# Changing an antibody Fv against a plant autophagy-related protein

The binder covers an exposed strand of its target, a plant autophagy-related protein, and the neighboring helices and loops. This surface mixes hydrophobic side chains with lysines and arginines.

Target sequence: MAKSSFKLEHPLERRQAEAARIREKYPDRIPVIVEKAERSDIPDIDKKKYLVPADLTVGQFVYVVRKRIKLSAEKAIFIFVKNSLPPTAAMMSAIYEENKDEDGFLYMTYSGENTFGSV

Starting design: VH: EVQLVESGAEVKKPGSSVKVSCKASGDTFRNYEISWVRQAPGQGLEWMGGIDTKYGITNYAQKFQGRVTITADESTSTAYMELSSLRSEDTAVYYCARSRIDEDYYIIGDYTLDVWGQGTTVTVSS VL: QSALTQPASVSGSLGQSVTISCTGSSSRGGYVYPLSWYQQHPGKAPNLMIYDSDRYEGVSNRFSGSKSGNTASLTISGLQAEDEADYYCSSIYNFDNYVFGGGTKLTVL

Predicted structure:
Amino acid sequence: MAKSSFKLEHPLERRQAEAARIREKYPDRIPVIVEKAERSDIPDIDKKKYLVPADLTVGQFVYVVRKRIKLSAEKAIFIFVKNSLPPTAAMMSAIYEENKDEDGFLYMTYSGENTFGSV
Amino acid sequence: EVQLVESGAEVKKPGSSVKVSCKASGDTFRNYEISWVRQAPGQGLEWMGGIDTKYGITNYAQKFQGRVTITADESTSTAYMELSSLRSEDTAVYYCARSRIDEDYYIIGDYTLDVWGQGTTVTVSS
Amino acid sequence: QSALTQPASVSGSLGQSVTISCTGSSSRGGYVYPLSWYQQHPGKAPNLMIYDSDRYEGVSNRFSGSKSGNTASLTISGLQAEDEADYYCSSIYNFDNYVFGGGTKLTVL
């Protein structure tokens, strides 16, 4: 469906080189690209690139993203990996190993809506 | 090369507020987080909170939630900490300090403080 | 009630080694996130010595940090008189609680 703007702006070889470089510099961290879903009215995020502790849970990461976009307490946010909602109790390391891209980044999309079964 | 210079010492009465400034020089203020750490006489270091200087995103220690306000002015490269409803127990040296940051990445859980201000003594007496 | 527990004091003789411990509470201590060590001489601001397992630039290789389970350690070898100072560990506790240990006074005999 929608393609990552990070992938559109950077060819694979450059993305692979960056991921390798950042993993060497921060070996205990997971490199994550966070992008807004198309047509969502949720606020834009200030930074797309995150270095995430391996044992941070998905729910804790959602909390971090929520703060970065300054989302009102009453508004919902959903963060997807490959168009699916990961379990909030899962560790980010497990999500990374199962879902990392060929370039070495984990890609996540946030939205104000929970899209059941949609791609 | 980066320096943080804090405002001068303050003497305050109980119940009042104090606002301490922290001016950065010698480097780019944006893309840094500024933390505030206090130290009461003869006591240890106590983290109070911090701010992302570009976007104004704050995080406060639970103990100070509701009494502390941290702000930043990117145009003057200055961060501020205001502590309200002062008590004698708030007598301390108040430090500002810069968190290590990466230009492109937000590094979650990194409050490692590599540049410190000289400290501002705040005395609360009746 | 610090979430990071340090001994109040340690001592060692010139040329010897000392180790300062920093223990988080049970399963959620400072080990979830990087732990840092600071040195503070009287009347001065703290100085960063160790972040996670790495020495900050310009810090002597006599200083090293390690961790095992919920305990981190700062080891200072070849003690010198100038090492006499207060030492603090710091980390994140319970995800979003940023804390310092209570501090350890090092006396060089």
């Amino acid at each position: 469906m929608a393609k990552s703007s990070f992938k559109l702006e950077h060819p694979l070889e450059r993305r692979q080189a960056e991921a390798a470089r950042i993993r060497e510099k921060y070996p205990d961290r997971i490199p994550v690209i966070v992008e807004k879903a198309e047509r969502s009215d949720i606020p834009d995020i200030d930074k797309k690139k995150y270095l995430v502790p391996a044992d941070l849970t998905v729910g804790q990461f959602v909390y971090v993203v929520r703060k970065r976009i300054k989302l009102s307490a009453e508004k919902a946010i959903f963060i997807f990996v490959k168009n699916s909602l990961p379990p909030t109790a899962a560790m980010m390391s497990a999500i990374y190993e199962e879902n990392k891209d060929e370039d070495g980044f984990l890609y996540m999309t946030y939205s104000g809506e929970n899209t059941f079964g949609s791609v | 090369e980066v320096q943080l210079v804090e405002s001068g010492a303050e003497v305050k009465k109980p119940g009042s507020s104090v606002k301490v400034s922290c001016k950065a020089s010698g480097d780019t203020f944006r893309n840094y987080e500024i933390s505030w750490v206090r130290q009461a006489p003869g006591q240890g270091l106590e983290w109070m909170g911090g701010i992302d200087t570009k976007y104004g995103i704050t995080n406060y220690a639970q103990k100070f939630q509701g009494r502390v306000t941290i702000t930043a002015d990117e145009s003057t490269s200055t961060a501020y900490m205001e502590l309200s409803s002062l008590r004698s127990e708030d007598t301390a040296v108040y430090y500002c300090a810069r968190s290590r940051i990466d230009e492109d990445y937000y590094i979650i859980g990194d409050y490692t403080l590599d540049v410190w201000g000289q400290g501002t003594t705040v005395t609360v007496s009746s | 009630q610090s979430a990071l527990t340090q001994p109040a004091s340690v001592s060692g003789s010139l040329g010897q080694s000392v180790t300062i411990s920093c223990t988080g509470s049970s399963s959620r201590g400072g080990y979830v996130y990087p732990l840092s060590w600071y040195q503070q001489h009287p009347g001065k601001a703290p100085n960063l010595m160790i972040y996670d397992s790495d020495r900050y630039e310009g810090v002597s290789n006599r200083f090293s940090g390690s961790k095992s389970g919920n305990t981190a350690s700062l080891t200072i070898s070849g003690l010198q008189a100038e090492d006499e100072a207060d030492y603090y560990c710091s980390s994140i506790y319970n995800f979003d609680n940023y804390v310092f240990g209570g501090g350890t006074k090092l006396t060089v005999l």

All structures and outcomes here are computed rather than measured, with each effect reflecting a model's assessment of the predicted interface. Binder residues carry VH or VL and are numbered sequentially along each chain; unprefixed residues are the target's.

## Trial 1: VH glycine 109 to leucine, VL asparagine 97 to threonine

VH Gly109 grazes Arg29, while VL Asn97 has no lasting contact. The variant is predicted to perform worse than the starting design. VH Leu109 only brushes Arg29 and Leu56, and VL Thr97 stays unengaged. The loop may need glycine's flexibility.

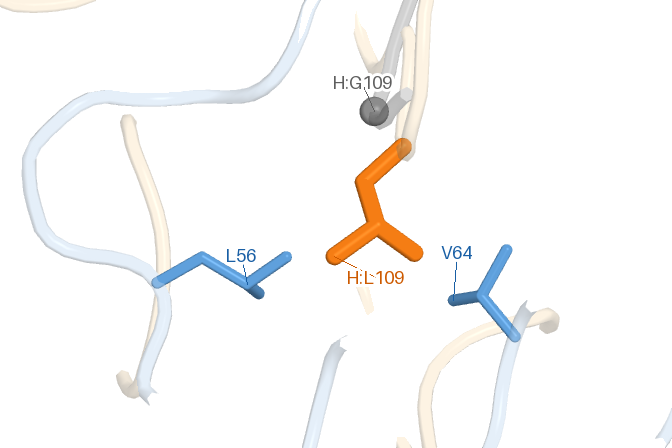
VH glycine 109 to leucine, with the old residue gray, the new orange, and target Leu56 and Val64 blue. Dashes in these pictures mark polar contacts in a single prediction; a bond that most other predictions lack is treated as absent in the text.

## Trial 2: VH tyrosine 106 to valine, VH aspartate 110 to serine

VH Tyr106 pairs backbones with Lys49 and Leu51 and lies against Tyr50, Val64 and Arg68. VH Asp110 skims Arg29. Computationally, this binder compares very unfavorably with the starting design. Valine keeps the pairing but trades Val64 for Lys47, and serine loses contact. Removing a negative charge near Arg29 may contribute.

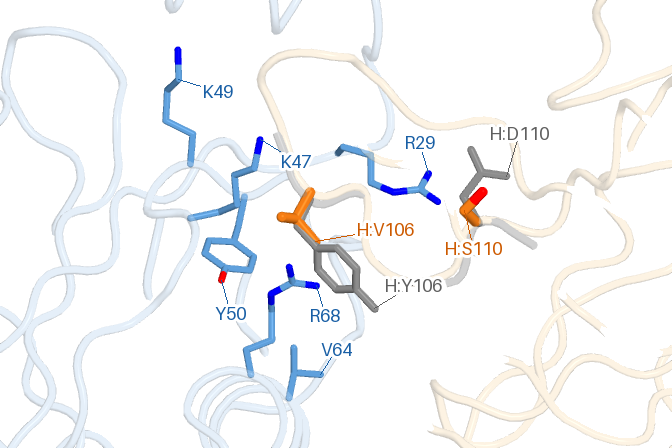
VH tyrosine 106 to valine and aspartate 110 to serine, near target Arg29, Tyr50 and Val64.

## Trial 3: VH aspartate 52 to glutamate, VL phenylalanine 95 to valine

VH Asp52 forms a salt bridge with Arg68, near the like-charged Asp46. VL Phe95 covers Leu56, Gln60, Tyr63 and Val64. For predicted binding, the pair is beneficial, and both changes carry forward. Glutamate keeps the same partners, while valine retains only Gln60 and Tyr63. Longer reach or reduced crowding could help, but the contacts show no clear cause.

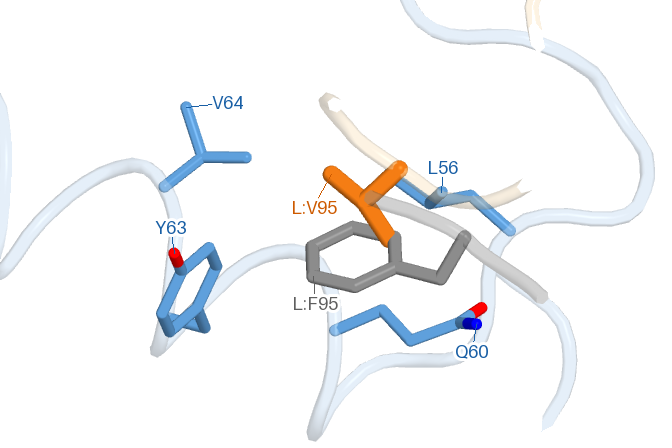
VL phenylalanine 95 to valine, near target Leu56, Gln60, Tyr63 and Val64.

## Trial 4: VH isoleucine 108 to leucine, VL tyrosine 31 to asparagine

VH Ile108 nestles among Val52, Pro53, Phe61 and Val64, its backbone hydrogen-bonded to Arg29 and Leu51. VL Tyr31 meets Pro53 and Asp55. The modelled variant performs worse than the best design so far. Leucine exchanges Phe61 for Leu56, and asparagine disengages. Either loss of packing could matter.

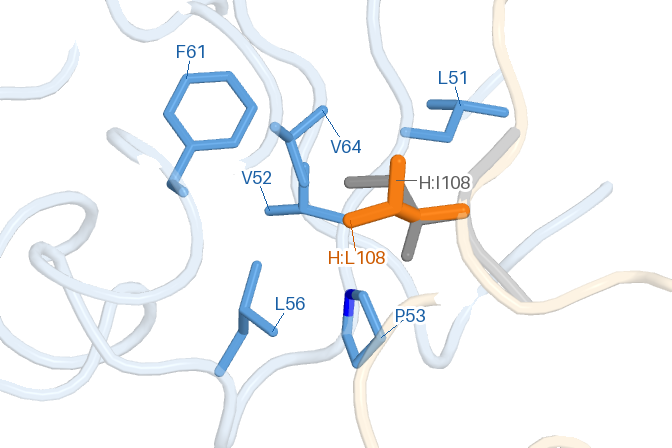
VH isoleucine 108 to leucine, near target Leu56, Phe61 and Val64.

## Trial 5: VH tyrosine 105 to asparagine, VL tyrosine 33 to leucine

VH Tyr105 hydrogen-bonds to Glu18 and sits among Ile22, Lys49, Tyr50, Leu51 and Phe105. VL Tyr33 rests on Pro53. Computed binding is far less favorable than for the best design so far. The binder cannot be placed reliably, so its contacts are unknown. Small, polar asparagine probably cannot fill the ring's largely hydrophobic pocket, though the VL change may also hurt.

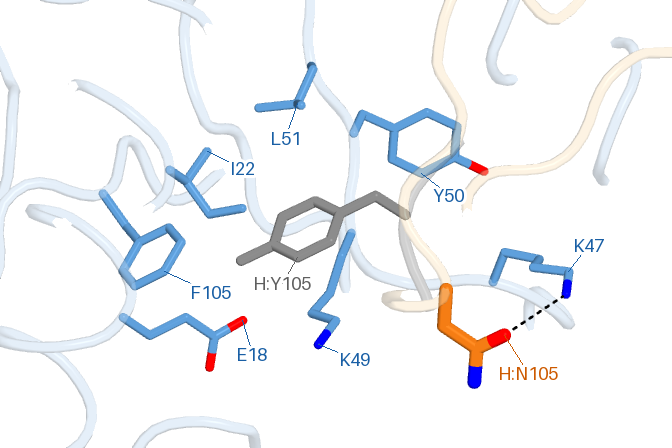
VH tyrosine 105 to asparagine, with target Glu18, Ile22, Leu51 and Phe105.

## Trial 6: VH isoleucine 107 to glycine, VL serine 27 to aspartate

VH Ile107 leans on Tyr26 and Leu51, while VL Ser27 has no regular partner. The pair is very harmful to predicted binding. Glycine merely skims Arg29 and Leu51, and aspartate finds no partner. Lost hydrophobic packing and a looser backbone may outweigh a new salt bridge from VH Asp110 to Arg29.

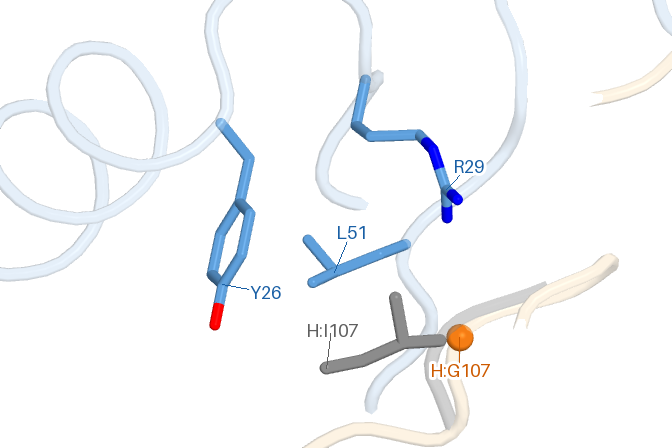
VH isoleucine 107 to glycine, near target Tyr26, Arg29 and Leu51.

## Trial 7: VL arginine 28 to threonine, VL tyrosine 31 to isoleucine

VL Arg28 brushes Asp55 and Gln60, and VL Tyr31 contacts Pro53 and Asp55. The variant is predicted to perform on par with the best design so far and is not kept. Neither replacement engages the target, suggesting these contacts are dispensable.

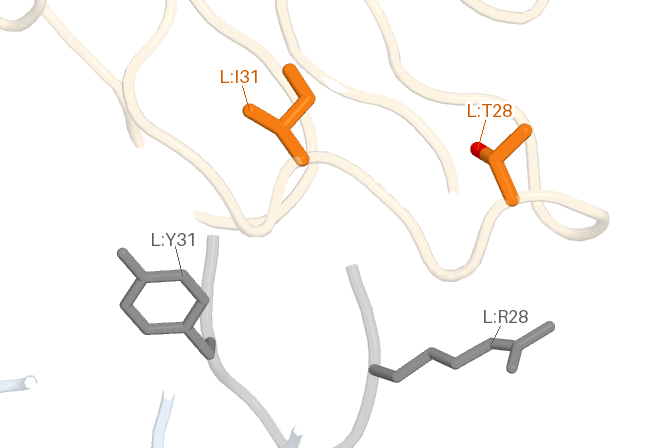
VL arginine 28 to threonine and tyrosine 31 to isoleucine, with the old binder overlaid on the new pose.

## Trial 8: VH tyrosine 106 to valine, VL arginine 28 to aspartate

VH Tyr106 touches Tyr50, Val64 and Arg68, while VL Arg28 just reaches Asp55 and Gln60. Computationally, this binder compares unfavorably with the best design so far. Valine again swaps Val64 for Lys47, and aspartate loses contact. An acid in the vicinity of Asp55 may be unwelcome, but neither change is isolated.

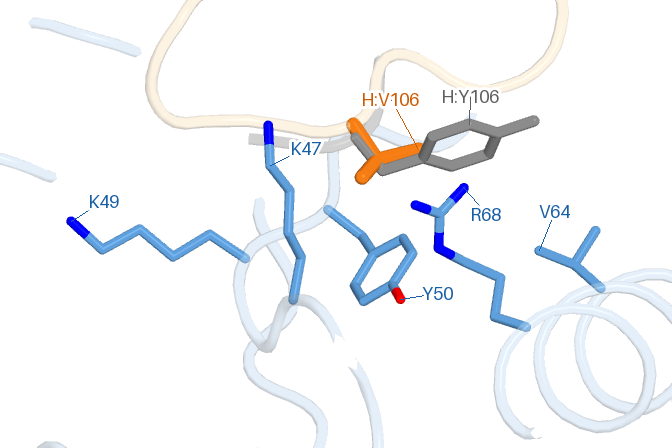
VH tyrosine 106 to valine, near target Lys47, Tyr50 and Val64.

## Trial 9: VH glycine 109 to leucine, VL aspartate 96 to alanine

VH Gly109 grazes Arg29. VL Asp96 hydrogen-bonds to Tyr63 and forms a salt bridge with Lys67. The changes are harmful to predicted binding. The binder shifts, with leucine meeting Leu56 and bonding to Arg29 through its backbone. Alanine loses both polar links, a plausible cost.

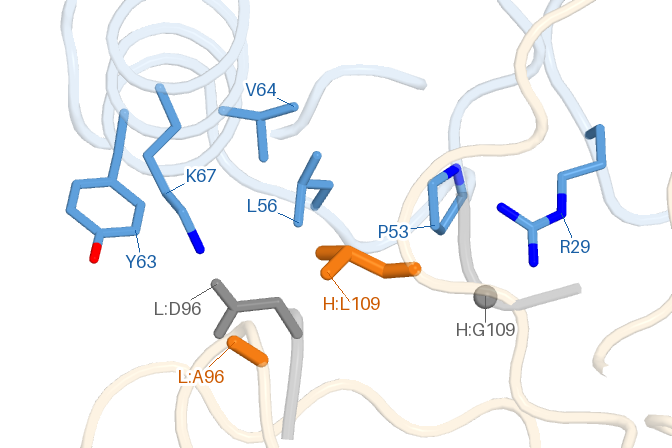
VH glycine 109 to leucine and VL aspartate 96 to alanine, near target Arg29, Leu56, Tyr63 and Lys67.

## Trial 10: VH glutamate 52 to aspartate, VL tyrosine 33 to tryptophan

VH Glu52 pairs with Arg68, and VL Tyr33 rests on Pro53. The modelled variant roughly matches the best design so far, which stays. Aspartate preserves the salt bridge, while tryptophan moves to Leu56. Either acid appears to suit Arg68.

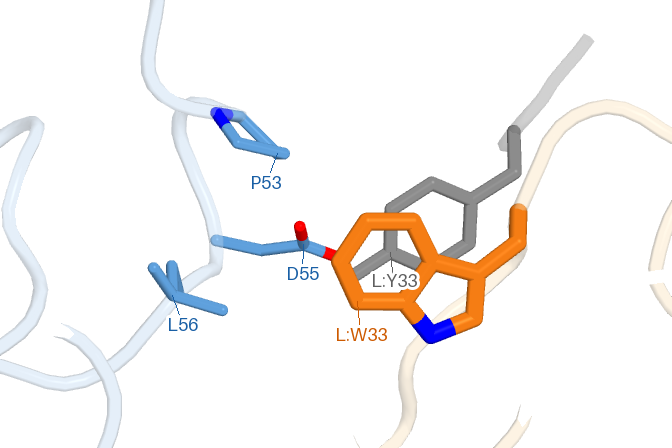
VL tyrosine 33 to tryptophan, near target Pro53, Asp55 and Leu56.

## Trial 11: VH tyrosine 106 to valine, VL tyrosine 31 to arginine

VH Tyr106 contacts Tyr50, Val64 and Arg68, and VL Tyr31 meets Pro53 and Asp55. Computed binding is less favorable than for the best design so far. Valine behaves as before, and arginine forms no lasting salt bridge with Asp55. VH Ile107 also loses its hold on Leu51, which may contribute.

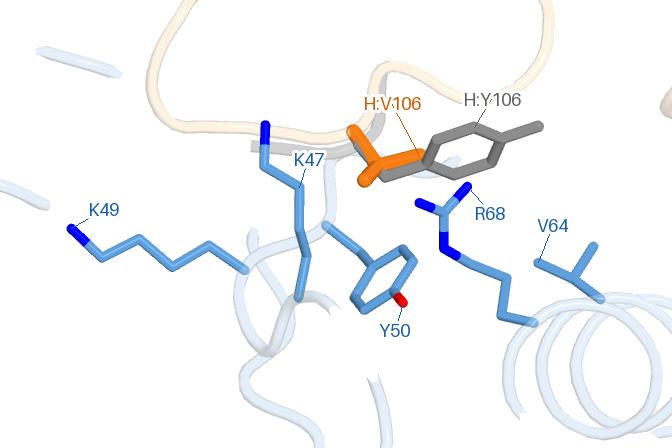
VH tyrosine 106 to valine, near target Lys49, Tyr50 and Arg68.

## Trial 12: VH isoleucine 108 to tryptophan, VH glycine 109 to glutamate

VH Ile108 occupies the Phe61 pocket, and VH Gly109 skims Arg29. The pair is predicted to harm binding. Tryptophan finds hydrophobic neighbors but loses Phe61 and the backbone bonds to Arg29 and Leu51. Glutamate only brushes Tyr26 and Arg29. The added bulk probably disturbs the strand pairing.

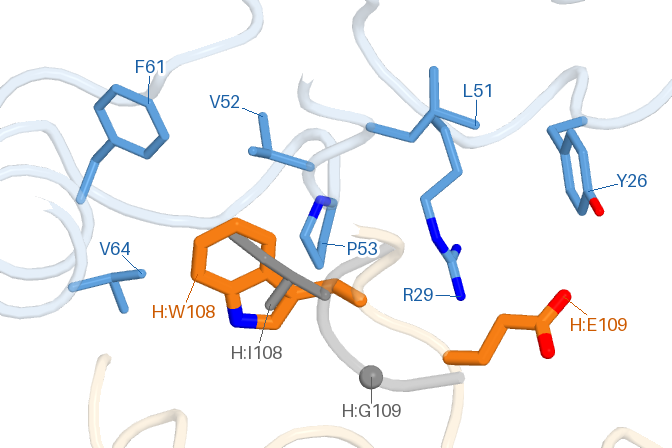
VH isoleucine 108 to tryptophan and glycine 109 to glutamate, near target Arg29, Leu51 and Phe61.

## Trial 13: VH glutamate 103 to tyrosine, VH isoleucine 108 to leucine

VH Glu103 lightly touches Lys47, while VH Ile108 reaches Phe61. In the prediction, the variant performs worse than the best design so far. Tyrosine remains peripheral, leucine again trades Phe61 for Leu56, and VH Tyr106 loses Val64. Isoleucine's branching may fit this pocket better.

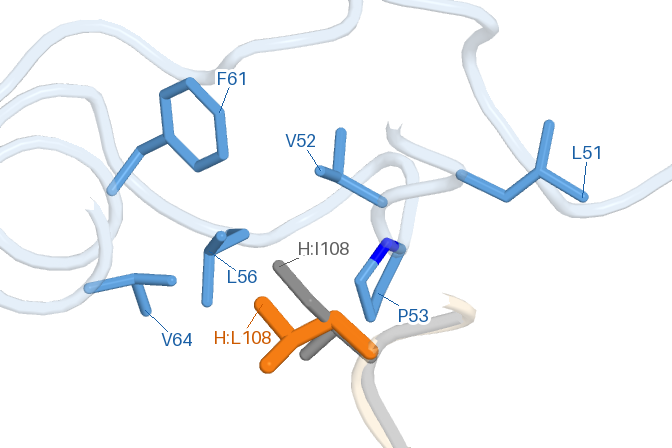
VH isoleucine 108 to leucine, near target Val52, Leu56 and Phe61.

## Trial 14: VH tyrosine 105 to tryptophan, VH isoleucine 108 to tyrosine

VH Tyr105 fills the Ile22 pocket and VH Ile108 the Phe61 pocket. Computationally, the variant binds comparably to the best design so far and is not kept. Tryptophan retains the Glu18 bond and adds Pro31. Tyrosine exchanges Phe61 for Leu56 but preserves the backbone bonds. Both may be tolerated, or a gain may offset a loss.

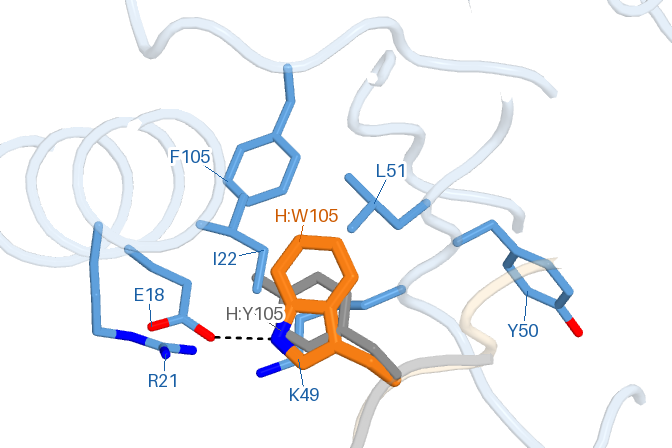
VH tyrosine 105 to tryptophan, near target Glu18, Ile22 and Phe105.

## Trial 15: VH tyrosine 106 to valine, VH threonine 112 to tyrosine

VH Tyr106 lies against Tyr50, Val64 and Arg68, while VH Thr112 has no stable target contact. The pair benefits predicted binding, and both changes carry forward. Valine keeps the backbone pairing and touches Lys47, Tyr50 and Arg68, just as in the poorer variants, so its contacts do not explain the gain. VH Tyr112 stays off the target but might support the loop's shape.

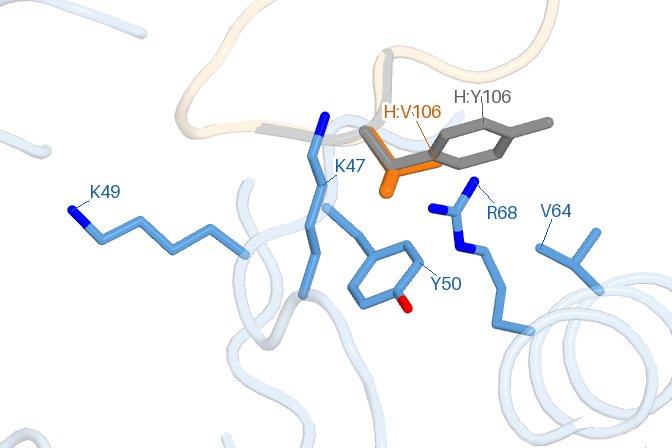
VH tyrosine 106 to valine, near target Lys47, Tyr50 and Arg68.

## Trial 16: VH glycine 109 to leucine, VL proline 34 to tyrosine

Both original residues graze Arg29. The variant is predicted to perform far worse than the best design so far. Both replacements reach Pro53, and tyrosine hydrogen-bonds to Arg29, but VH Ile108 loses Phe61. Extra bulk at the rim may unseat that deeper contact.

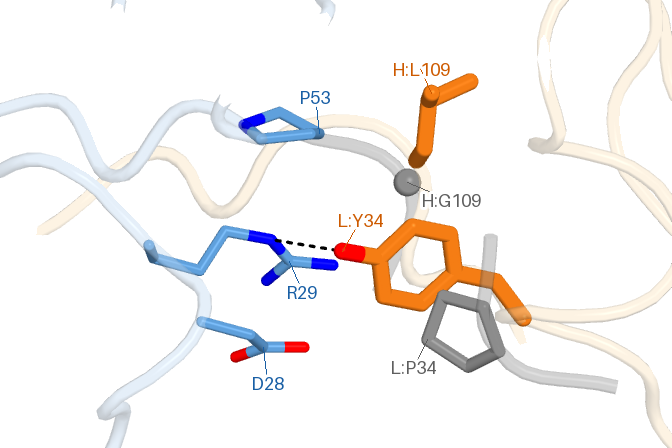
VH glycine 109 to leucine and VL proline 34 to tyrosine, near target Asp28, Arg29 and Pro53.

## What this target wants

The overall best design comes from trial 15 and is predicted to bind far better than the start. It carries VH Glu52, VH Val106, VH Tyr112 and VL Val95.

Final design: VH: EVQLVESGAEVKKPGSSVKVSCKASGDTFRNYEISWVRQAPGQGLEWMGGIETKYGITNYAQKFQGRVTITADESTSTAYMELSSLRSEDTAVYYCARSRIDEDYVIIGDYYLDVWGQGTTVTVSS VL: QSALTQPASVSGSLGQSVTISCTGSSSRGGYVYPLSWYQQHPGKAPNLMIYDSDRYEGVSNRFSGSKSGNTASLTISGLQAEDEADYYCSSIYNVDNYVFGGGTKLTVL

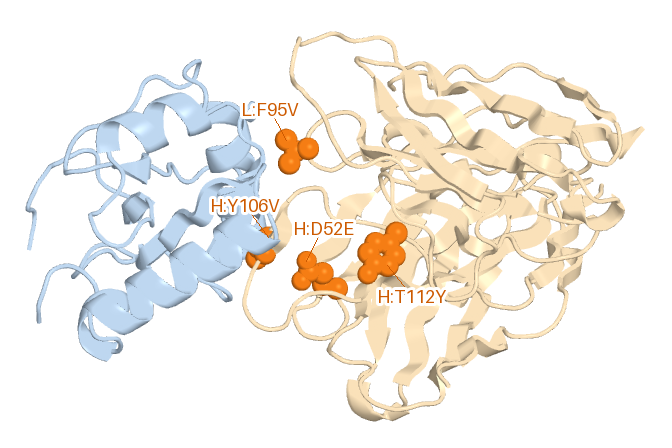
The final complex, with the target pale blue, the binder pale orange and changed side chains as orange spheres.

The predictions favor a VH loop that pairs its backbone with Lys49 and Leu51 and fills the adjacent pockets. They favor an aromatic ring at VH 105 beside Glu18 and Ile22, isoleucine at VH 107 against Tyr26, and isoleucine at VH 108 reaching Phe61. VH 106 takes tyrosine or valine, although valine comes out ahead only alongside VH Tyr112. Around this core, the favored design has acids at VH 52 and VL 96 facing Arg68 and Lys67, and a compact valine at VL 95.

Because the changes come in pairs, these preferences are inferences. The predictions argue against a small polar residue at VH 105, glycine at VH 107, leucine or tryptophan at VH 108, and bulk in place of VH Gly109.